The binder, a nanobody, covered a surface of a zinc-finger-containing protein from Luteimonas made up of a cysteine-rich loop, the arginine-rich stretch before it, and a patch of loop and helix near the C-terminus. All structures and binding outcomes described here were estimated by computation, and none was measured.

Target sequence: MRLRRRRRPVRTRRERERAIPRVACPYCCRPAALLHSQSRGYPYPANWGPAWKCATCDACIRCYAGSERPLGSLANAETREWRRRAHAALDAFWRDGGMSRSAAYRWMAKAMGLTKAEAHIGRMDPEACRQLIELIGRRER

Starting nanobody: QVQLVESGGGLVQAGGSLRLSCAASGFAVPPIGMAWYRQAPGKEREWVAAIFVSDGDTKYADSVKGRFTISRDNAKNTVYLQMNSLKPEDTAVYYCYVSRLLEYWGQGTQVTVSA

Structure prediction before any mutation:
């Protein structure tokens, strides 16, 4: 006689909505929705993997490859543009400056008064991105 | 370092009022959104209310609309939850939540509503 393994109950939609969010929208602080490429409202090209989205705030973020872990905090269109500019500035800074990427992130953390865990462009809003770009500009002068 | 300091919890009879506050400090940049969550005994933590720092817009869970008001002191990064017409079902630990560069939670403050 073969013993059947008991399966853990899957949470209902209502129970999932009441739980502590795995990922919250930074704008409304409500739980974000995990979307796959087939989901209605999926905001990326089809082969870009899972994404977290807040429909109310029109904000989204991609996940690490093969994962549901977000690359950073959800971002609306303005924030995504600022993060792109901040990334470009920091990348140019360390590539041209003869330092490692790790050293550039340590410098950024110190210059902005952030812990190592906080020093992540993928979590910045437009003002934090603007501050970083300004600090890079001052150092290059 | 980041600190969230909650206060204002306590014991109150049904129909009464309480005002919770959460003072946020130690942020290198201002928070984007501030919120209250609560966790009743034997239940999962649930979202209660949020305020957007940039424009002061507010959102509420259906269970508290018309009874609770979230507000913010713009000068001090302090968020408040005015709780009116309290019911025994509102009994919970109330947590301040702040989303910025990381996810930050307060220690919680107990609210107990007796029948």
């Amino acid at each position: 006689m073969r013993l059947r393994r008991r399966r853990r109950p899957v949470r209902t939609r209502r129970e999932r909505e009441r739980a502590i969010p795995r990922v919250a929208c930074p704008y409304c602080c409500r739980p974000a929705a995990l979307l796959h490429s087939q989901s209605r409202g999926y905001p990326y090209p089809a082969n870009w993997g899972p994404a977290w989205k807040c429909a109310t705030c029109d904000a989204c973020i991609r996940c690490y490859a093969g994962s549901e872990r977000p690359l950073g905090s959800l971002a609306n269109a303005e924030t995504r543009e600022w993060r792109r500019r901040a990334h470009a500035a920091l990348d140019a800074f360390w590539r041209d400056g003869g330092m490692s990427r790790s050293a550039a992130y340590r410098w950024m953390a110190k210059a902005m008064g952030l812990t190592k865990a906080e020093a992540h462009i993928g979590r910045m809003d437009p003002e934090a991105c603007r501050q970083l770009i300004e600090l890079i500009g001052r150092r290059e002068r | 370092q980041v600190q969230l300091v909650e206060s204002g919890g306590g014991l109150v009879q049904a129909g009464g009022s309480l005002r919770l506050s959460c003072a946020a400090s130690g942020f290198a940049v201002p928070p984007i959104g501030m919120a209250w969550y609560r966790q009743a005994p034997g239940k999962e933590r649930e979202w209660v209310a949020a305020i957007f720092v940039s424009d002061g817009d507010t959102k509420y869970a259906d269970s508290v609309k018309g009874r609770f008001t979230i507000s913010r002191d713009n000068a001090k990064n302090t968020v408040y939850l005015q709780m009116n017409s309290l019911k025994p079902e509102d009994t919970a630990v109330y947590y301040c939540y702040v989303s910025r560069l990381l996810e930050y939670w307060g220690q919680g403050t107990q609210v107990t509503v007796s029948a």

Residues were numbered sequentially along each chain, without an antibody numbering scheme. Each step altered the nanobody and was compared with the parent, the best design up to that point.

Step 1 combined V29F in CDR1 with L102S in CDR3. V29 had only grazed target A128 and Q131, while L102 had rested on target A117 and E118. The pair was a predicted gain for binding and was carried forward. F29 lay against target M112, L114, A128 and Q131, and S102 made slight contact with target R123. Elsewhere, binder R45 formed a backbone hydrogen bond with target A19 and binder W105 met target P21, while binder G33 lost its backbone bond to target P26 and two framework salt bridges disappeared. The phenyl ring plausibly filled a largely nonpolar patch better than valine had, but neither change was tested alone.

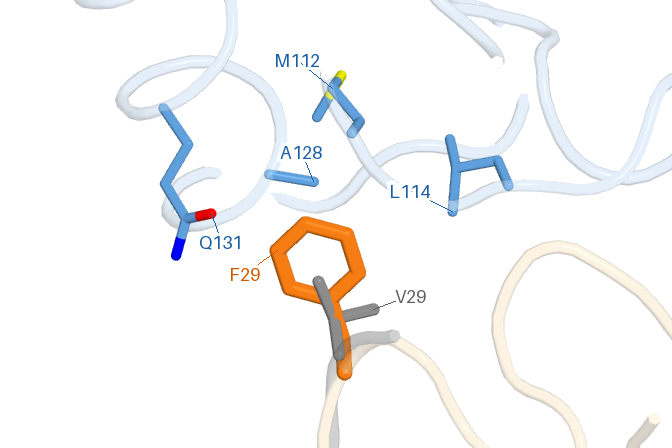
V29F beside target M112, L114, A128 and Q131, with the old side chain in gray, the new one in orange and target residues in blue. Throughout, dashed lines are the polar contacts of just the one model drawn; the discussion ignores those that don't recur across predictions.

Step 2 introduced G33V in CDR1, where the glycine had lightly touched target C29. In the computational screen, this change was predicted to weaken binding greatly, and it was discarded. No reliable pose emerged, so the valine's contacts were unknown. The binder's backbone ran close to the cysteine-rich loop here, probably leaving no room for a branched side chain.

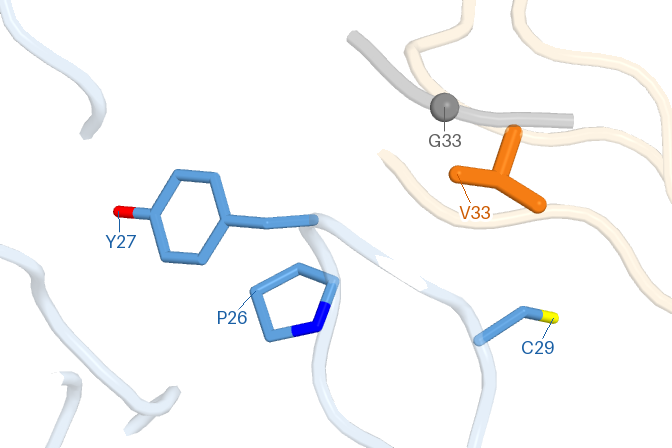
G33V with target P26, Y27 and C29.

Step 3 made F52R in CDR2, replacing a ring that had leaned on target Y27 and C28. The change left the modelled hold on the target tighter, and this variant became the parent. R52 merely brushed target Y27 and C57, and binder Y97 lost contact with target A24. However, binder G33 and S99 now hydrogen-bonded to the backbone of target P26, and binder W47 to that of target C28. The benefit therefore seemed indirect, with a flexible, polar side chain perhaps letting its neighbors settle against the loop.

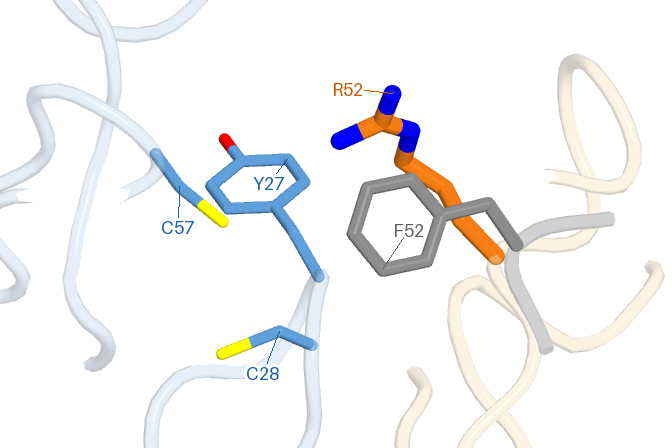
F52R with target Y27, C28 and C57.

In step 4, R52L replaced that arginine and its marginal contacts with target Y27 and C57. Predicted affinity fell, and R52 was retained. Leucine packed against target Y27 and binder Y97 regained target A24, but binder S99 lost its bond to target P26 and binder E44 left target A19. Both hydrophobic residues tried at position 52 thus engaged the tyrosine in designs lacking the S99 bond, suggesting that this packing competed with a better fit along the loop backbone.

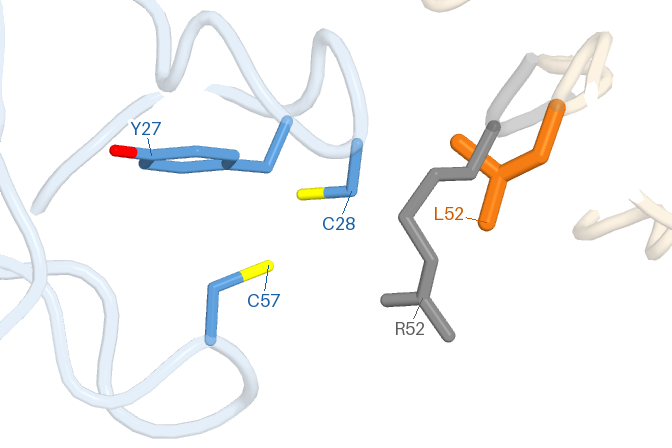
R52L with target Y27, C28 and C57.

Step 5 tested A28S in CDR1, where alanine had skimmed target M112, G113 and L114. With this change, the computed complex was about as tight as before, and the parent was kept. The serine donated a hydrogen bond to the backbone of target G113. At the edge of the interface, such a bond may do little more than replace one with water.

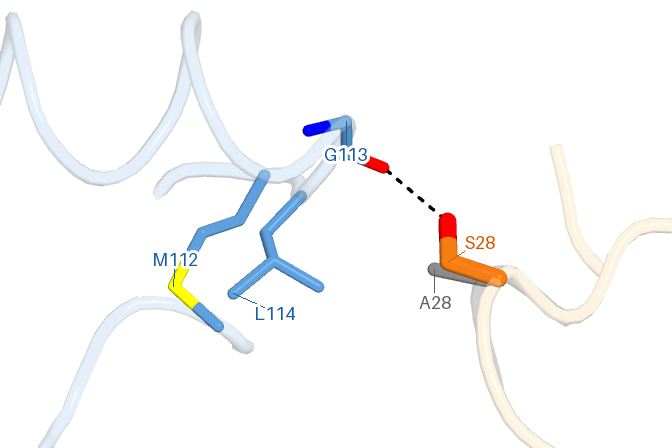
A28S with target M112, G113 and L114.

Step 6 paired Y97W and L101W in CDR3. Y97 had rested on target C29, and L101 on target L114, E118 and M124. The predicted outcome was a strong destabilization of the complex, and neither change was kept. The variant could not be placed on the target with confidence. Two bulky indoles may have overfilled sites that were already occupied, although their separate effects could not be resolved.

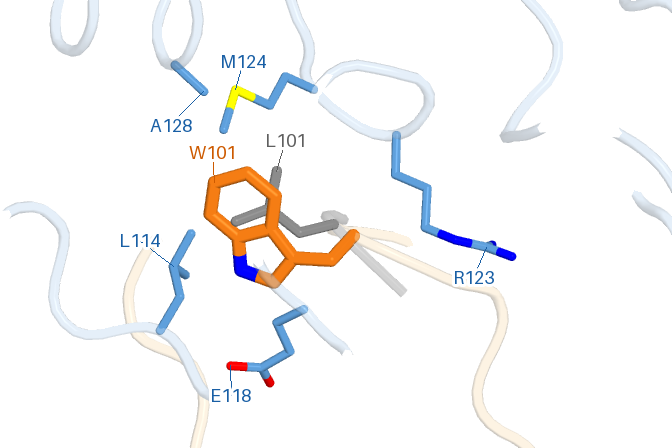
L101W with target L114, E118, R123, M124 and A128.

Step 7 introduced R100S in CDR3, where the arginine had formed a salt bridge with target D125. The change was a gain for predicted binding and passed into the parent. S100 made only slight contact with target R123, but binder E103 acquired a salt bridge to that same residue. Removing a long, positive side chain near target R123 may have relieved repulsion and allowed this more useful pairing.

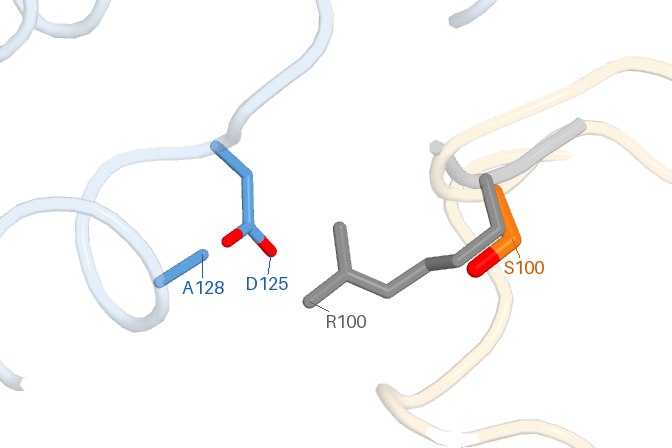
R100S with target D125 and A128.

Step 8 combined L101W with Y104K, both in CDR3. L101 had sat against target L114, E118 and M124, and Y104 had hydrogen-bonded to target E118. The screen predicted much weaker binding, so the parent stood. W101 reached target L114, R123, M124 and A128 and bonded to the backbone of target E118, whereas K104 found no stable partner. The binder shifted, gaining contacts with target A24 and P31 but losing those of its F29 with target M112, its G33 with target P26 and its Y37 with target P21. The tryptophan may have made room for itself by displacing the rest of the interface, though the lysine could also have contributed.

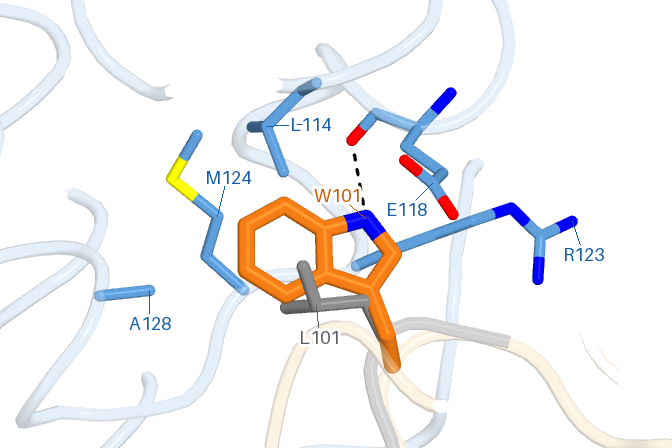
L101W shown against target L114, E118, R123, M124 and A128.

Step 9 joined I51A in CDR2 with Y97E in CDR3. I51 had scarcely reached target Y27, while Y97 had packed against target C29. Together they left the modelled hold far looser and were dropped. A51 remained marginal and E97 only grazed target C29. Binder R52 settled on target Y27, but binder W47 lost its bond to target C28 and binder W105 left target P21. A carboxylate was probably a poor substitute for an aromatic ring against cysteine, and trimming the normally inward-facing I51 may also have unsettled CDR2.

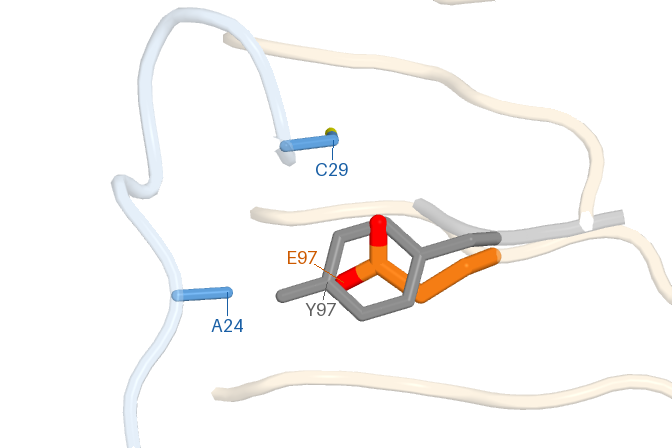
Y97E with target A24 and C29.

Step 10 made S100I and E103L in CDR3. S100 had lightly touched target R123, and E103 had formed the salt bridge with it. Computed affinity fell, and the parent was unchanged. I100 had no consistent contact, and L103 lay against target C29 in a shifted pose. New packing appeared on target Y27, C29 and D125, but binder Y37 and W105 both left target P21. Loss of the charge pair may have released CDR3 from its position, although an effect of the isoleucine could not be excluded.

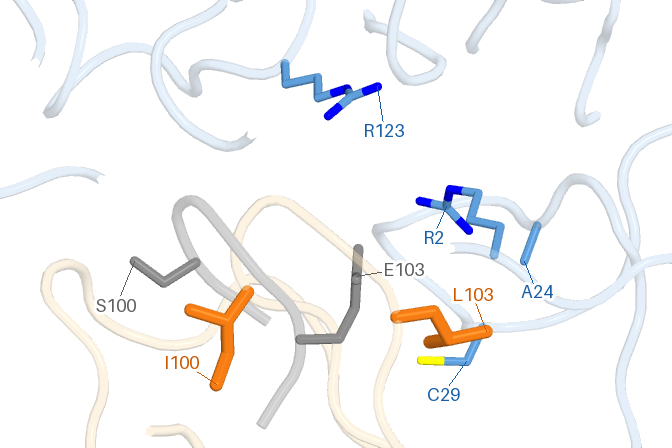
E103L and S100I with target R2, A24, C29 and R123.

Step 11 tested Y104F, removing the hydroxyl from the CDR3 tyrosine that had hydrogen-bonded to target E118. The resulting complex was predicted to be essentially no different, and Y104 stayed. The phenylalanine had no lasting contact with the target. The hydrogen bond therefore appeared dispensable, which suggested that its loss alone did not account for step 8.

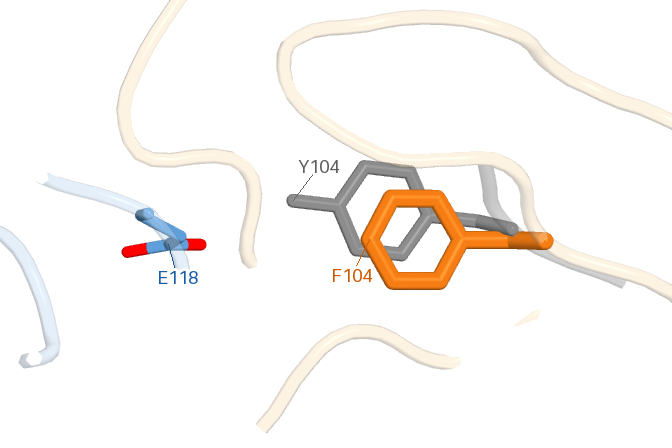
Y104F with target E118.

Step 12 shortened the acidic partner of target R123 through E103D. The expected stability of the complex was roughly unchanged, and the glutamate was kept. D103 preserved the salt bridge, and binder A50 picked up contact with target C29. The flexible target arginine could apparently accommodate either length of acid.

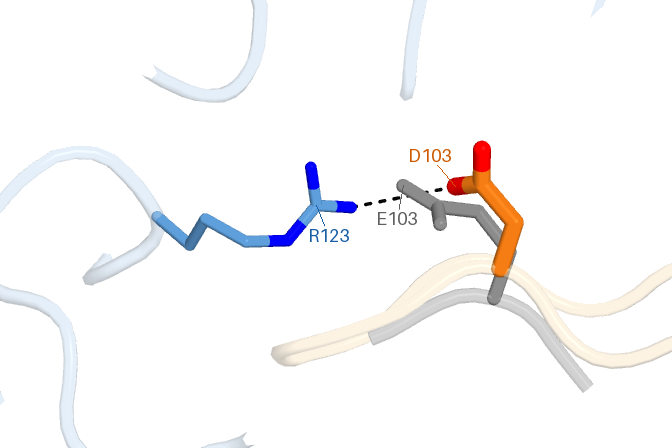
E103D with target R123.

Step 13 introduced A35F at the end of CDR1, where the alanine had nestled against target C29. The change was a large predicted loss for binding and was rejected. No dependable pose was obtained. As with G33V, the likeliest reason was steric, since a ring in place of a methyl group would occupy space needed by the cysteine-rich loop.

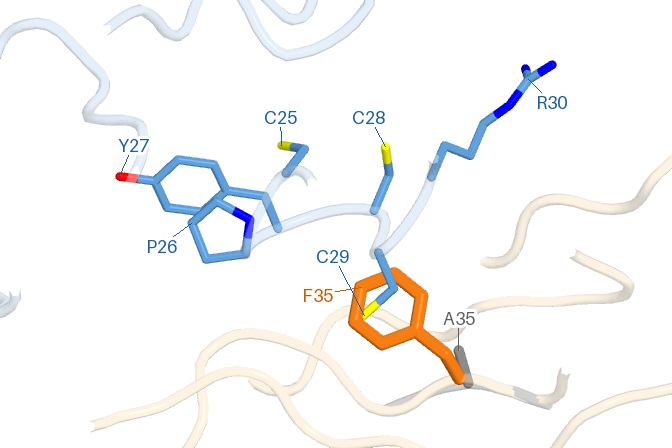
A35F, with the variant laid onto the parent's pose, beside target residues C25 through R30.

Step 14 made F29M in CDR1, replacing the ring that had covered target M112, L114, A128 and Q131. The screen predicted about the same binding, and F29 was retained. Methionine packed only on target A128. The contacts did not explain why so little was lost, but the site evidently tolerated a sizable nonpolar side chain without a ring.

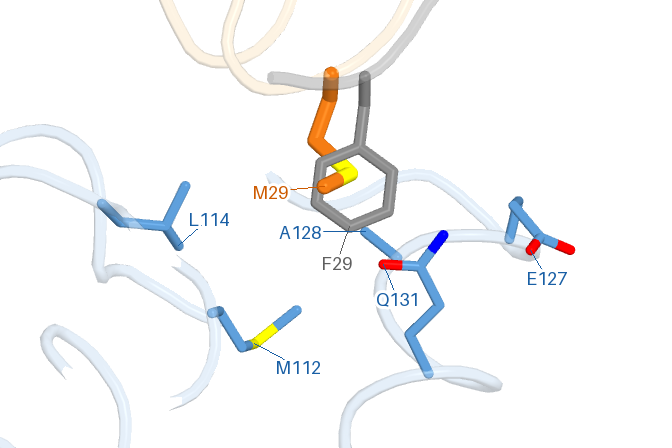
F29M with target M112, L114, E127, A128 and Q131.

Step 15 introduced S99P in CDR3, where serine had both touched target P26 and hydrogen-bonded to its backbone. The change left the predicted hold looser and was not adopted. Proline packed on target A24, P26 and C29 but could not donate the bond. New contacts formed with target Y27, C28 and E118, while binder F29 lost target Q131, binder L101 lost target L114, and the salt bridge from binder E103 to target R123 broke. The missing donor and a stiffer backbone probably outweighed the added packing.

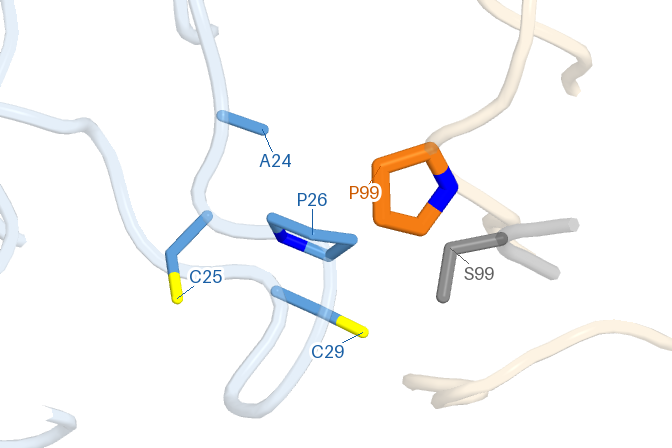
S99P with target A24, C25, P26 and C29.

The best design overall was the one from step 7, carrying V29F, F52R, R100S and L102S. Its interface was modelled with confidence, and it was predicted to bind far better than the starting nanobody.

Final nanobody: QVQLVESGGGLVQAGGSLRLSCAASGFAFPPIGMAWYRQAPGKEREWVAAIRVSDGDTKYADSVKGRFTISRDNAKNTVYLQMNSLKPEDTAVYYCYVSSLSEYWGQGTQVTVSA

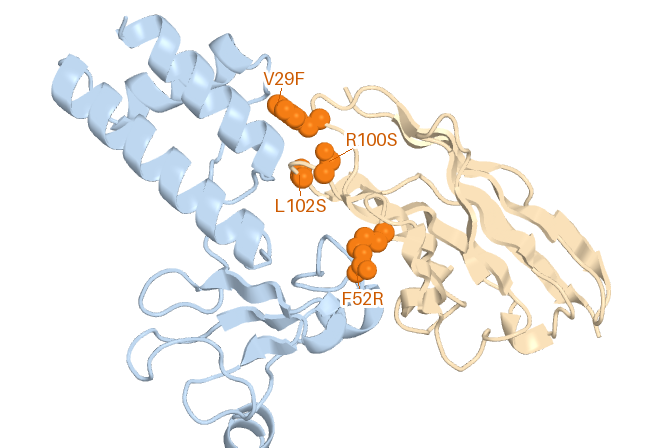
The whole final complex, with the target in pale blue, the binder in pale orange and the side chains that differ from the start as orange spheres.

Overall, the predictions favored a close fit to target P26 through C29, with backbone hydrogen bonds from binder G33, Y37, W47 and S99. That fit called for small residues at binder positions 33 and 35, a hydrogen-bond donor at 99, and arginine over phenylalanine or leucine at 52. Binder Y97 on target C29, and binder Y37 and W105 on target P21, supplied aromatic packing, although Y97 was only ever changed alongside another residue. On the C-terminal patch, the favored binder had phenylalanine or methionine at 29, leucine at 101, and an acid at 103 facing target R123, with serines at 100 and 102. Extra hydrogen bonding at binder position 28 and the hydroxyl at 104 mattered little. The predictions argued against bulk beside the cysteine-rich loop, against both combinations containing L101W, and against added packing that came at the cost of the backbone bonds or the salt bridge to target R123.